Refining a minibinder against a RimJ/RimL-family acetyltransferase

The starting design is a 68-residue minibinder that lays two helices against a mostly helical patch on its target, a protein N-acetyltransferase of the RimJ/RimL family from Bacteroidota.

Target sequence: MSVSHQLRTTRLLLAPLRVEDIPKIVEYAGNENVSRYTLNIPHPYQEKDAIYWLNLAHQGRESGEKYIFSIRDGETEAFMGGIGLHVNKAFSHAELGYWIAEPFWNKGFVSEAAAAIIRFGFEELDLRRVAAHYVAVNGASGKVMANAGMQKEGVLRQHMFRNGAYHDVVYYGILREEL

Starting binder: MTEAERALKRFEIENERQLDKLDAYYRARKEENGEPVDEEEIREYREVFNEASADRRQRLEEEAEEEQ

This is the structural model for those sequences.
Amino acid sequence: MSVSHQLRTTRLLLAPLRVEDIPKIVEYAGNENVSRYTLNIPHPYQEKDAIYWLNLAHQGRESGEKYIFSIRDGETEAFMGGIGLHVNKAFSHAELGYWIAEPFWNKGFVSEAAAAIIRFGFEELDLRRVAAHYVAVNGASGKVMANAGMQKEGVLRQHMFRNGAYHDVVYYGILREEL
Amino acid sequence: MTEAERALKRFEIENERQLDKLDAYYRARKEENGEPVDEEEIREYREVFNEASADRRQRLEEEAEEEQ
């Protein structure tokens, strides 16, 4: 037994995705405000997309290449979103990705979840570095990353094409010794 | 059987167990909602599920072939 299946924070439970989450995933990820600038959420979001994501998360954990958790209320366990580490084993670093449903925005939940999963990555996965990136118009993601203890590392100009336009991409990172 | 062949076999057993959970969830939800089971819909869902497994299956198959 080498890695935790669940992480707890002050307000949250981070746990593997459950088949019972499928209806809420579809409802929440189907909100275009959630998917507009979130890089890997298709629109329109269909039940088959949730099924794909659920098994991708399972397979990634089995292979050690992805550690994807549902973000849940710590008391009720109600589904709120997802957060994960996409691991590069050869270089011992990972990319952090997340989304959270619109009713739960601006409450510090994602920063709280990110801090926990970063600690998990350093302590249990023996990572050296965790990175994250977002399209520059999504300033809320920068606050999340900074509040989780990550440092801004740069801007890649016109690095990504989405919604009919090219976007600057902002990178954040945190090193093991900075935790 | 080689270790790579055993790993592939373990993968296929686990993948089928996960597909059975999906199938059971789908059918229970249809029953709770009073809706008929659409057999073509669940076949499509199983195909999507397997699509998420495809990269890992391919790697395990290649490893099993290399050890022969």
């Amino acid at each position: 037994m080498s890695v935790s299946h669940q992480l707890r924070t002050t307000r949250l439970l981070l746990a593997p995705l459950r088949v019972e989450d499928i209806p809420k995933i579809v409802e929440y990820a189907g909100n275009e405000n959630v998917s507009r600038y979130t890089l890997n959420i298709p629109h329109p979001y269909q039940e088959k997309d949730a099924i794909y994501w659920l098994n991708l998360a399972h397979q990634g954990r089995e292979s050690g290449e992805k550690y994807i958790f549902s973000i849940r209320d710590g008391e009720t366990e109600a589904f709120m979103g997802g957060i994960g580490l996409h691991v590069n084993k050869a270089f011992s670093h990972a990319e952090l990705g997340y989304w959270i449903a619109e009713p739960f925005w601006n409450k510090g939940f994602v920063s709280e979840a990110a801090a926990a999963i970063i600690r998990f990555g350093f302590e249990e996965l023996d990572l050296r570095r965790v990175a994250a990136h977002y399209v520059a118009v999504n300033g809320a993601s920068g606050k999340v990353m900074a509040n989780a203890g990550m440092q801004k590392e740069g801007v890649l100009r016109q690095h990504m094409f989405r919604n009919g336009a090219y976007h600057d991409v902002v990178y954040y990172g945190i090193l093991r010794e900075e935790l | 059987m080689t270790e790579a062949e055993r790993a592939l076999k373990r993968f296929e057993i686990e993948n089928e167990r996960q597909l059975d959970k999906l199938d059971a969830y789908y059918r229970a939800r249809k029953e709770e909602n009073g809706e008929p089971v659409d057999e073509e819909e669940i076949r499509e869902y199983r195909e999507v599920f397997n699509e998420a497994s495809a990269d890992r299956r391919q790697r395990l198959e290649e490893e099993a072939e290399e050890e022969q």

The binder's first helix reaches from the target's His58 past Ile51 to Val19 and Pro23. Its second follows the target from Glu47 to Glu65, and salt bridges form at both ends of that stretch. All structures and outcomes here are computed, and no experiment backs the predicted interface quality. Each round makes replacements in the binder and compares the result with the parent, the best design so far.

Round 1. Problem: What does Tyr25Met do in the first helix? Solution: It is expected to hurt, so the parent stays. Tyrosine covers the target's Val19, Glu20, Ile22 and Pro23, whereas methionine reaches only Val19 and Ile22. The binder's Gln18 also leaves the target's His58. A broad ring probably covers this largely nonpolar patch better than a slender, flexible chain.

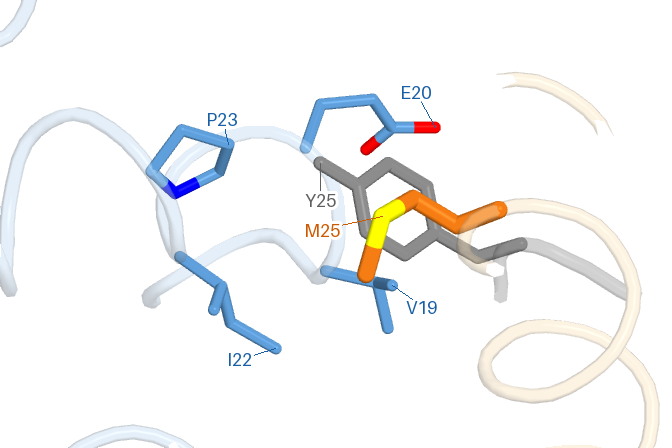
Tyr25Met, with the old side chain in gray, the new one in orange and the target's Val19, Glu20, Ile22 and Pro23 in blue. Each close-up shows one of several predicted models, with close polar atoms joined by dashes; a bond that most other predictions lack is treated as absent in the text.

Round 2. Problem: How does Arg56Ser fare in the second helix? Solution: It ranks far worse and is dropped. Arginine hydrogen-bonds to the target's Gln59 and lies against Glu62; serine bonds to the target's Ser63 and Glu65 instead. The binder's Glu14 now sits near the like-charged target Glu62. This acidic corner seems to prefer a long, positive side chain.

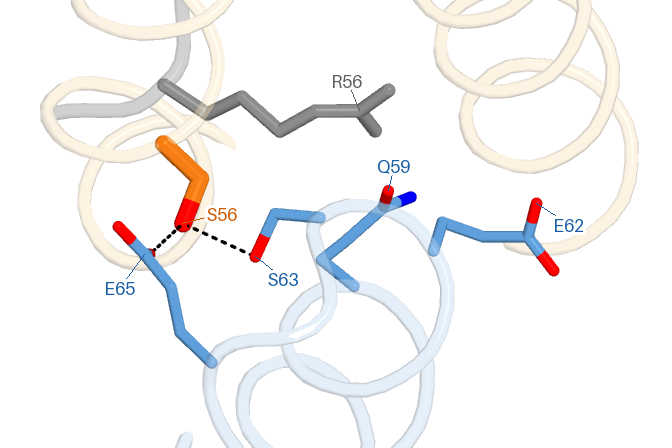
Arg56Ser with the target's Gln59, Glu62, Ser63 and Glu65.

Round 3. Problem: What follows from pairing Glu51Asp with Arg56Phe, both in the second helix? Solution: The pair is predicted to be very damaging, and the parent stands. The shorter aspartate only grazes the target's Tyr52, where glutamate rested. Phenylalanine lies against the target's Glu62 and Ser63 but offers neither a positive charge nor arginine's hydrogen bond to Gln59. Either replacement could contribute.

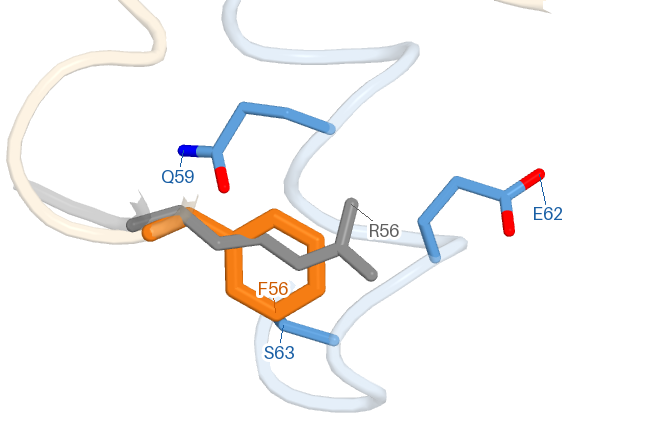
Arg56Phe with the target's Gln59, Glu62 and Ser63.

Round 4. Problem: Does it matter if Glu14Asp shortens a first-helix side chain by one carbon? Solution: The variant ranks far better and becomes the parent. Both acids hydrogen-bond to the target's His58, and aspartate also comes near the target's Glu62, normally an unfavorable pairing. The contacts do not explain so large a gain, though a shorter chain may give up less freedom when it binds.

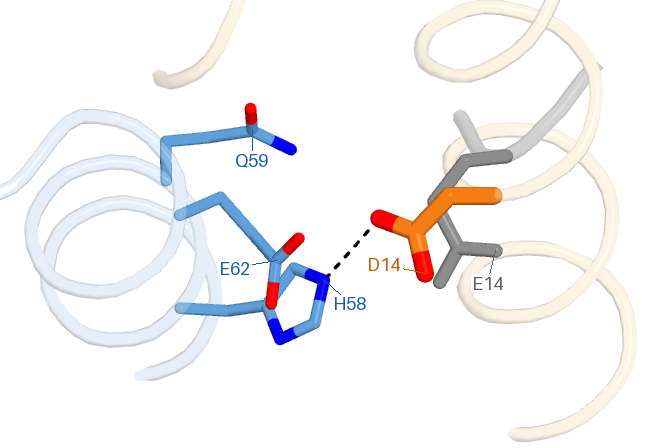
Glu14Asp with the target's His58, Gln59 and Glu62.

Round 5. Problem: What happens when Ser53Ala removes a hydroxyl from the second helix? Solution: This is expected to help, and it is carried forward. In this parent serine simply rests against the target's Gln59, as alanine does afterward, and the binder's Phe11 now joins in. Alanine favors helices and has no polar group to bury, which may account for the improvement.

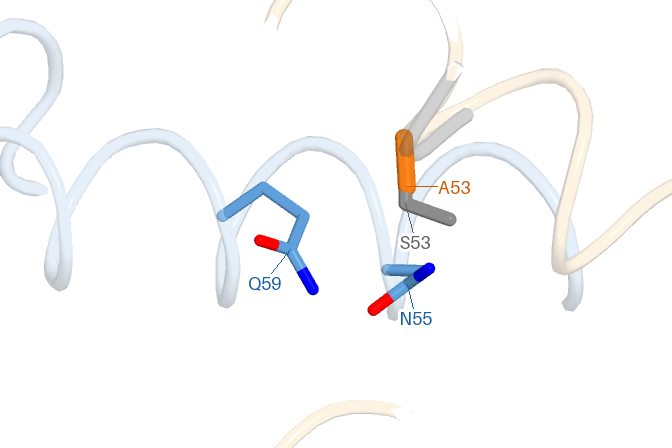
Ser53Ala with the target's Asn55 and Gln59.

Round 6. Problem: How do Tyr45Phe and Arg56Asn fare together in the second helix? Solution: They rank far worse and are set aside. Phenylalanine keeps tyrosine's contact with the target's Glu47 and Ile51 but loses the hydrogen bond to Glu47. Asparagine bonds to the target's Gln59, including its backbone, yet gives up arginine's hold on Glu62 and Ser63. The salt bridge from the binder's Arg59 to the target's Glu65 also disappears. This round alone cannot divide the blame.

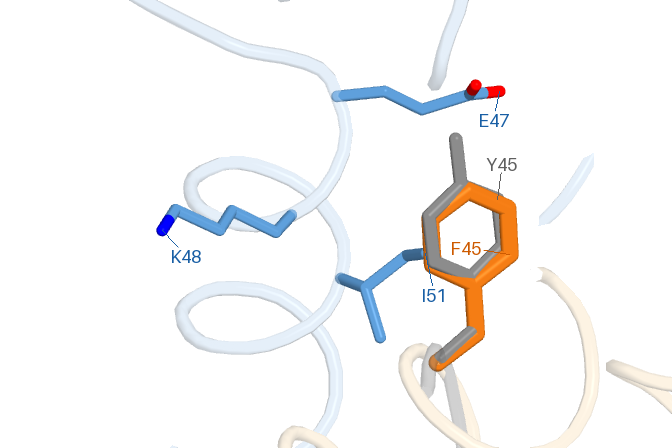
Tyr45Phe with the target's Glu47, Lys48 and Ile51.

Round 7. Problem: What does Tyr45Phe do by itself? Solution: It is predicted to be tolerated, ranking about level with the parent, which is retained. The ring still sits against the target's Glu47 and Ile51, so the hydroxyl and its bond to Glu47 appear dispensable.

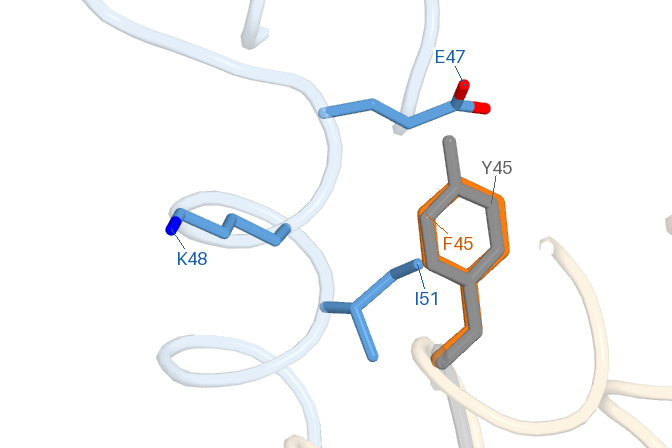
Tyr45Phe alone, with the target's Glu47, Lys48 and Ile51.

Round 8. Problem: And what of Arg56Asn by itself? Solution: It is expected to hurt and is not kept. Asparagine preserves a hydrogen bond to the target's Gln59 but no longer lies along Glu62 and Ser63. The binder's Arg59 again loses the target's Glu65, and its Phe11 leaves the target's Gln59. Hydrogen bonding apparently cannot substitute for arginine's reach and charge. This replacement is the likelier culprit in round 6, although the pair fares worse still.

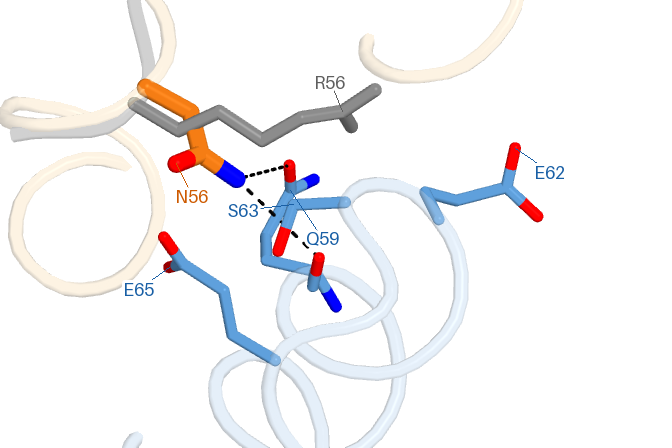
Arg56Asn with the target's Gln59, Glu62, Ser63 and Glu65.

Round 9. Problem: What comes of combining Leu22Ile in the first helix with Val48Ala in the second? Solution: The combination is predicted to be advantageous and becomes the parent. Isoleucine meets the target's Ile51 as leucine did, while alanine keeps valine's contact with the target's Lys48 but not Tyr52. The binder's Tyr45 trades its bond to the target's Glu47 for contact with Lys48, and the binder's Glu41 no longer sits near the like-charged Glu47. Reduced repulsion may contribute, but neither replacement can be credited alone.

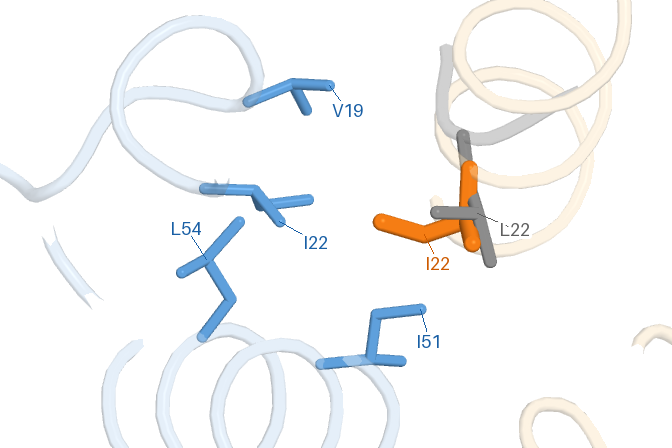
Leu22Ile with the target's Val19, Ile22, Ile51 and Leu54.

Round 10. Problem: What if Asp14Glu restores the original residue in this newer setting? Solution: The reversal ranks worse, so aspartate stays. Aspartate both touches and hydrogen-bonds to the target's His58; glutamate merely touches it, though it avoids the charge of the target's Glu62. Since glutamate does make that bond in the starting design, the consistent lesson is probably about fit: the shorter acid wins both comparisons.

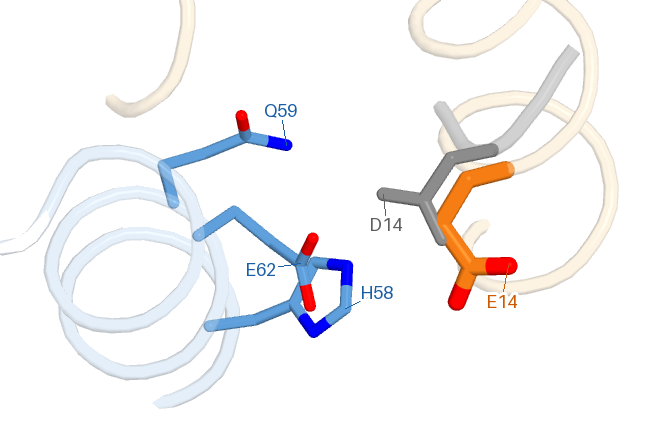
Asp14Glu with the target's His58, Gln59 and Glu62.

Round 11. Problem: How does the second helix respond to Tyr45Gln? Solution: The replacement is expected to hurt badly and is discarded. Glutamine retains tyrosine's contacts with the target's Lys48 and Ile51 and even bonds to the backbone of Lys48. However, the binder's Glu41 returns toward the target's Glu47, its Asn15 loses a hydrogen bond to the target's Gln59, and its Tyr25 leaves the target's Pro23. Given that phenylalanine is tolerated, the aromatic ring seems to be what counts.

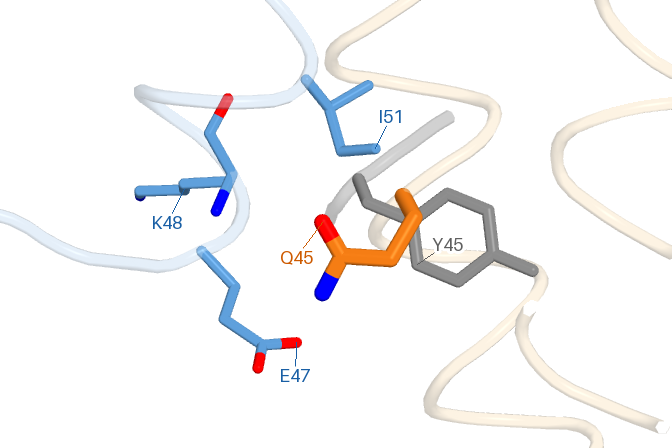
Tyr45Gln with the target's Glu47, Lys48 and Ile51.

Round 12. Problem: What does Ala48Gly do within the second helix? Solution: It ranks far worse, and alanine remains. Alanine's methyl group rests on the target's Lys48, while glycine only brushes the target's Tyr52. Again the binder's Glu41 nears the target's Glu47 and its Asn15 releases the target's Gln59. Glycine probably both leaves a gap and loosens the helix.

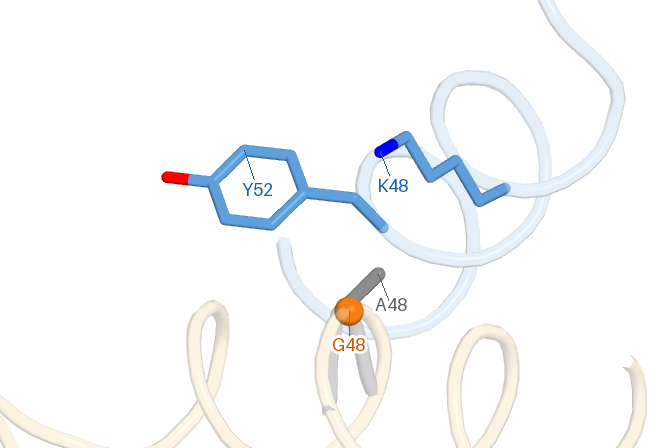
Ala48Gly with the target's Lys48 and Tyr52.

Round 13. Problem: What is the effect of Glu51His, one turn further along? Solution: The ranking is essentially unchanged, and the parent keeps glutamate. Both side chains lean on the target's Tyr52, suggesting that this position does not need a negative charge.

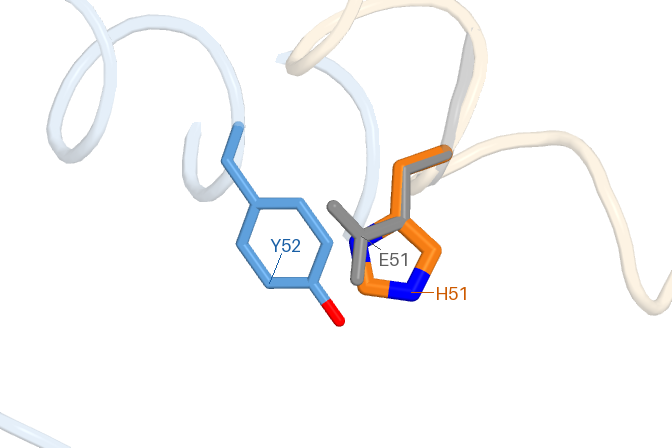
Glu51His with the target's Tyr52.

Round 14. Problem: How do Phe49Ser and Arg56Leu perform as a second-helix pair? Solution: They are predicted to be severely damaging and are not adopted. Serine keeps the backbone hydrogen bond and contact with the target's Asn55 and adds further bonding there, but loses phenylalanine's cover of the target's Ile51. Leucine touches the target's Ser63 while abandoning Gln59 and Glu62. Both losses are plausible causes, and Phe49Ser is not tested separately.

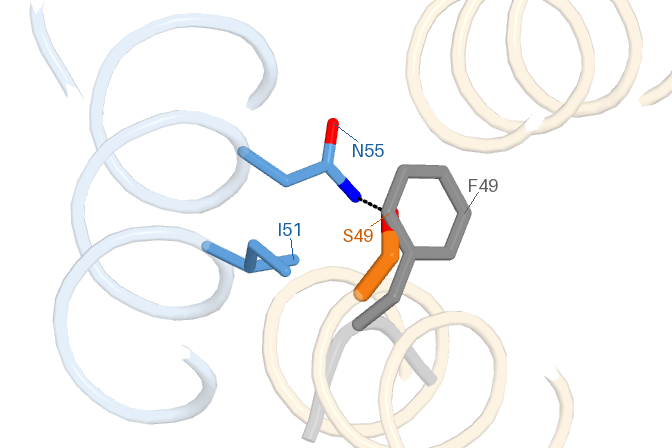
Phe49Ser with the target's Ile51 and Asn55.

Round 15. Problem: What happens with Phe11Ala, early in the first helix? Solution: The design ranks far worse, so phenylalanine stays. Its ring lies against the target's Gln59, whereas alanine makes no lasting contact with the target. The binder's Asn15 also loses Gln59, and its Arg56 slips off the target's Ser63. The ring may brace this end of the interface.

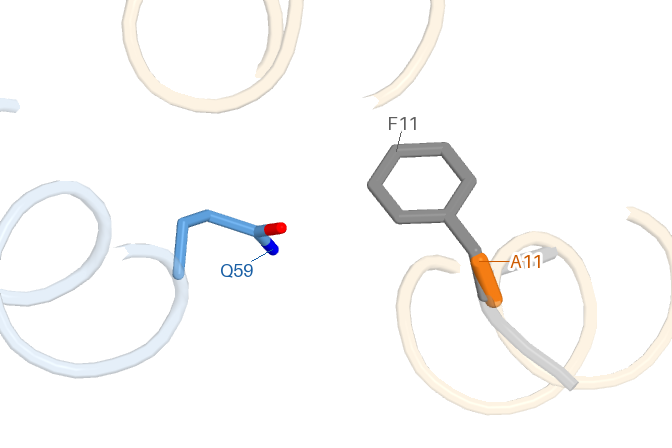
Phe11Ala with the target's Gln59.

Round 16. Problem: What results from Asp14Tyr in the first helix plus Ala53Gln in the second? Solution: Together they are expected to hurt greatly, and the parent holds. In the parent, aspartate bonds to the target's His58 and alanine rests on the target's Gln59. The variant has no reliably predicted placement, so its contacts cannot be read. Crowding by the larger side chains is only a guess.

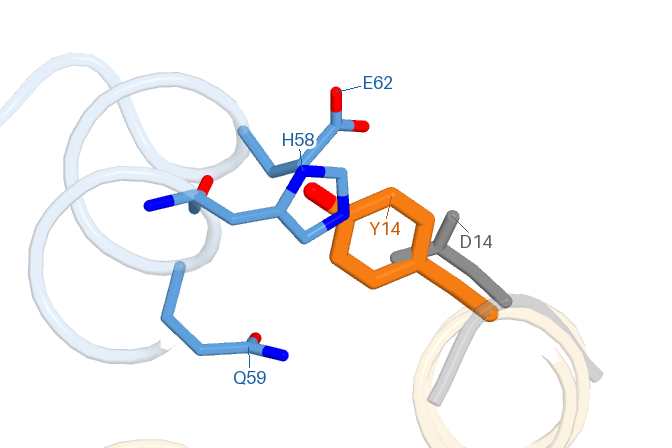
Asp14Tyr, with the variant laid onto the earlier design's pose, beside the target's His58, Gln59 and Glu62.

Round 17. Problem: How does Asp14Met fare alongside Ala52Glu in the second helix? Solution: This pair ranks far worse and is dropped. Methionine touches the target's Glu62 in place of aspartate's bond to His58. Alanine nestles among the target's Tyr52, Asn55 and Leu56, but glutamate scarcely reaches Tyr52. The binder's Phe11, Ala48 and Phe49 lose contacts too. A large, charged residue may not fit alanine's niche, though the two effects cannot be separated.

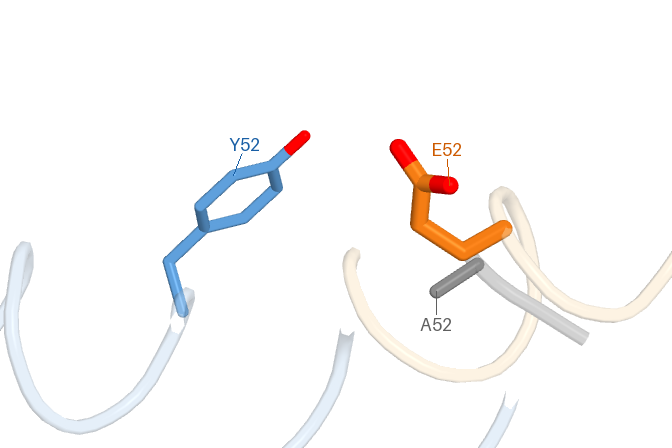
Ala52Glu, with the old binder laid onto the new pose, beside the target's Tyr52.

The best design overall comes from round 9 and carries Glu14Asp, Leu22Ile, Val48Ala and Ser53Ala. It ranks far better than the start, and its interface is predicted with confidence.

Final binder: MTEAERALKRFEIDNERQLDKIDAYYRARKEENGEPVDEEEIREYREAFNEAAADRRQRLEEEAEEEQ

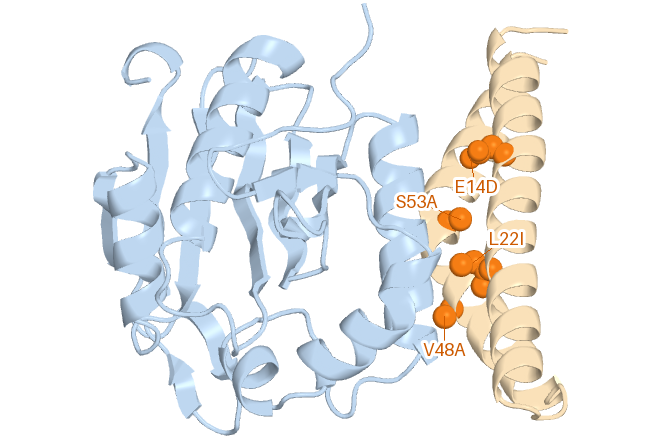
The whole final complex, with the target in pale blue, the binder in pale orange and the side chains that differ from the start as orange spheres.

What does this target want? The predictions favor aromatic rings at binder positions 11, 25 and 45: Phe11 against the target's Gln59, Tyr25 over its Val19, Ile22 and Pro23, and tyrosine or phenylalanine at 45 beside its Ile51. The binder's Ile22 and Phe49 add nonpolar cover to that same isoleucine. Where the helices meet closely, the best design has alanine at binder positions 48, 52 and 53, although only position 53 shows that benefit in isolation.

Among polar residues, the predictions favor the binder's short Asp14 at the target's His58 and its long, positive Arg56 across the target's Gln59, Glu62 and Ser63. The binder's Arg29 and Arg59, never varied, form salt bridges to the target's Glu47 and Glu65. Binder position 51 accepts glutamate or histidine.

The predictions argue against replacing Arg56, removing the rings, putting glycine at 48 or lengthening Asp14, and, less certainly, against bulk at 52 or 53. A new hydrogen bond is no guarantee of improvement: on this surface, it repeatedly fails to make up for a lost large side chain.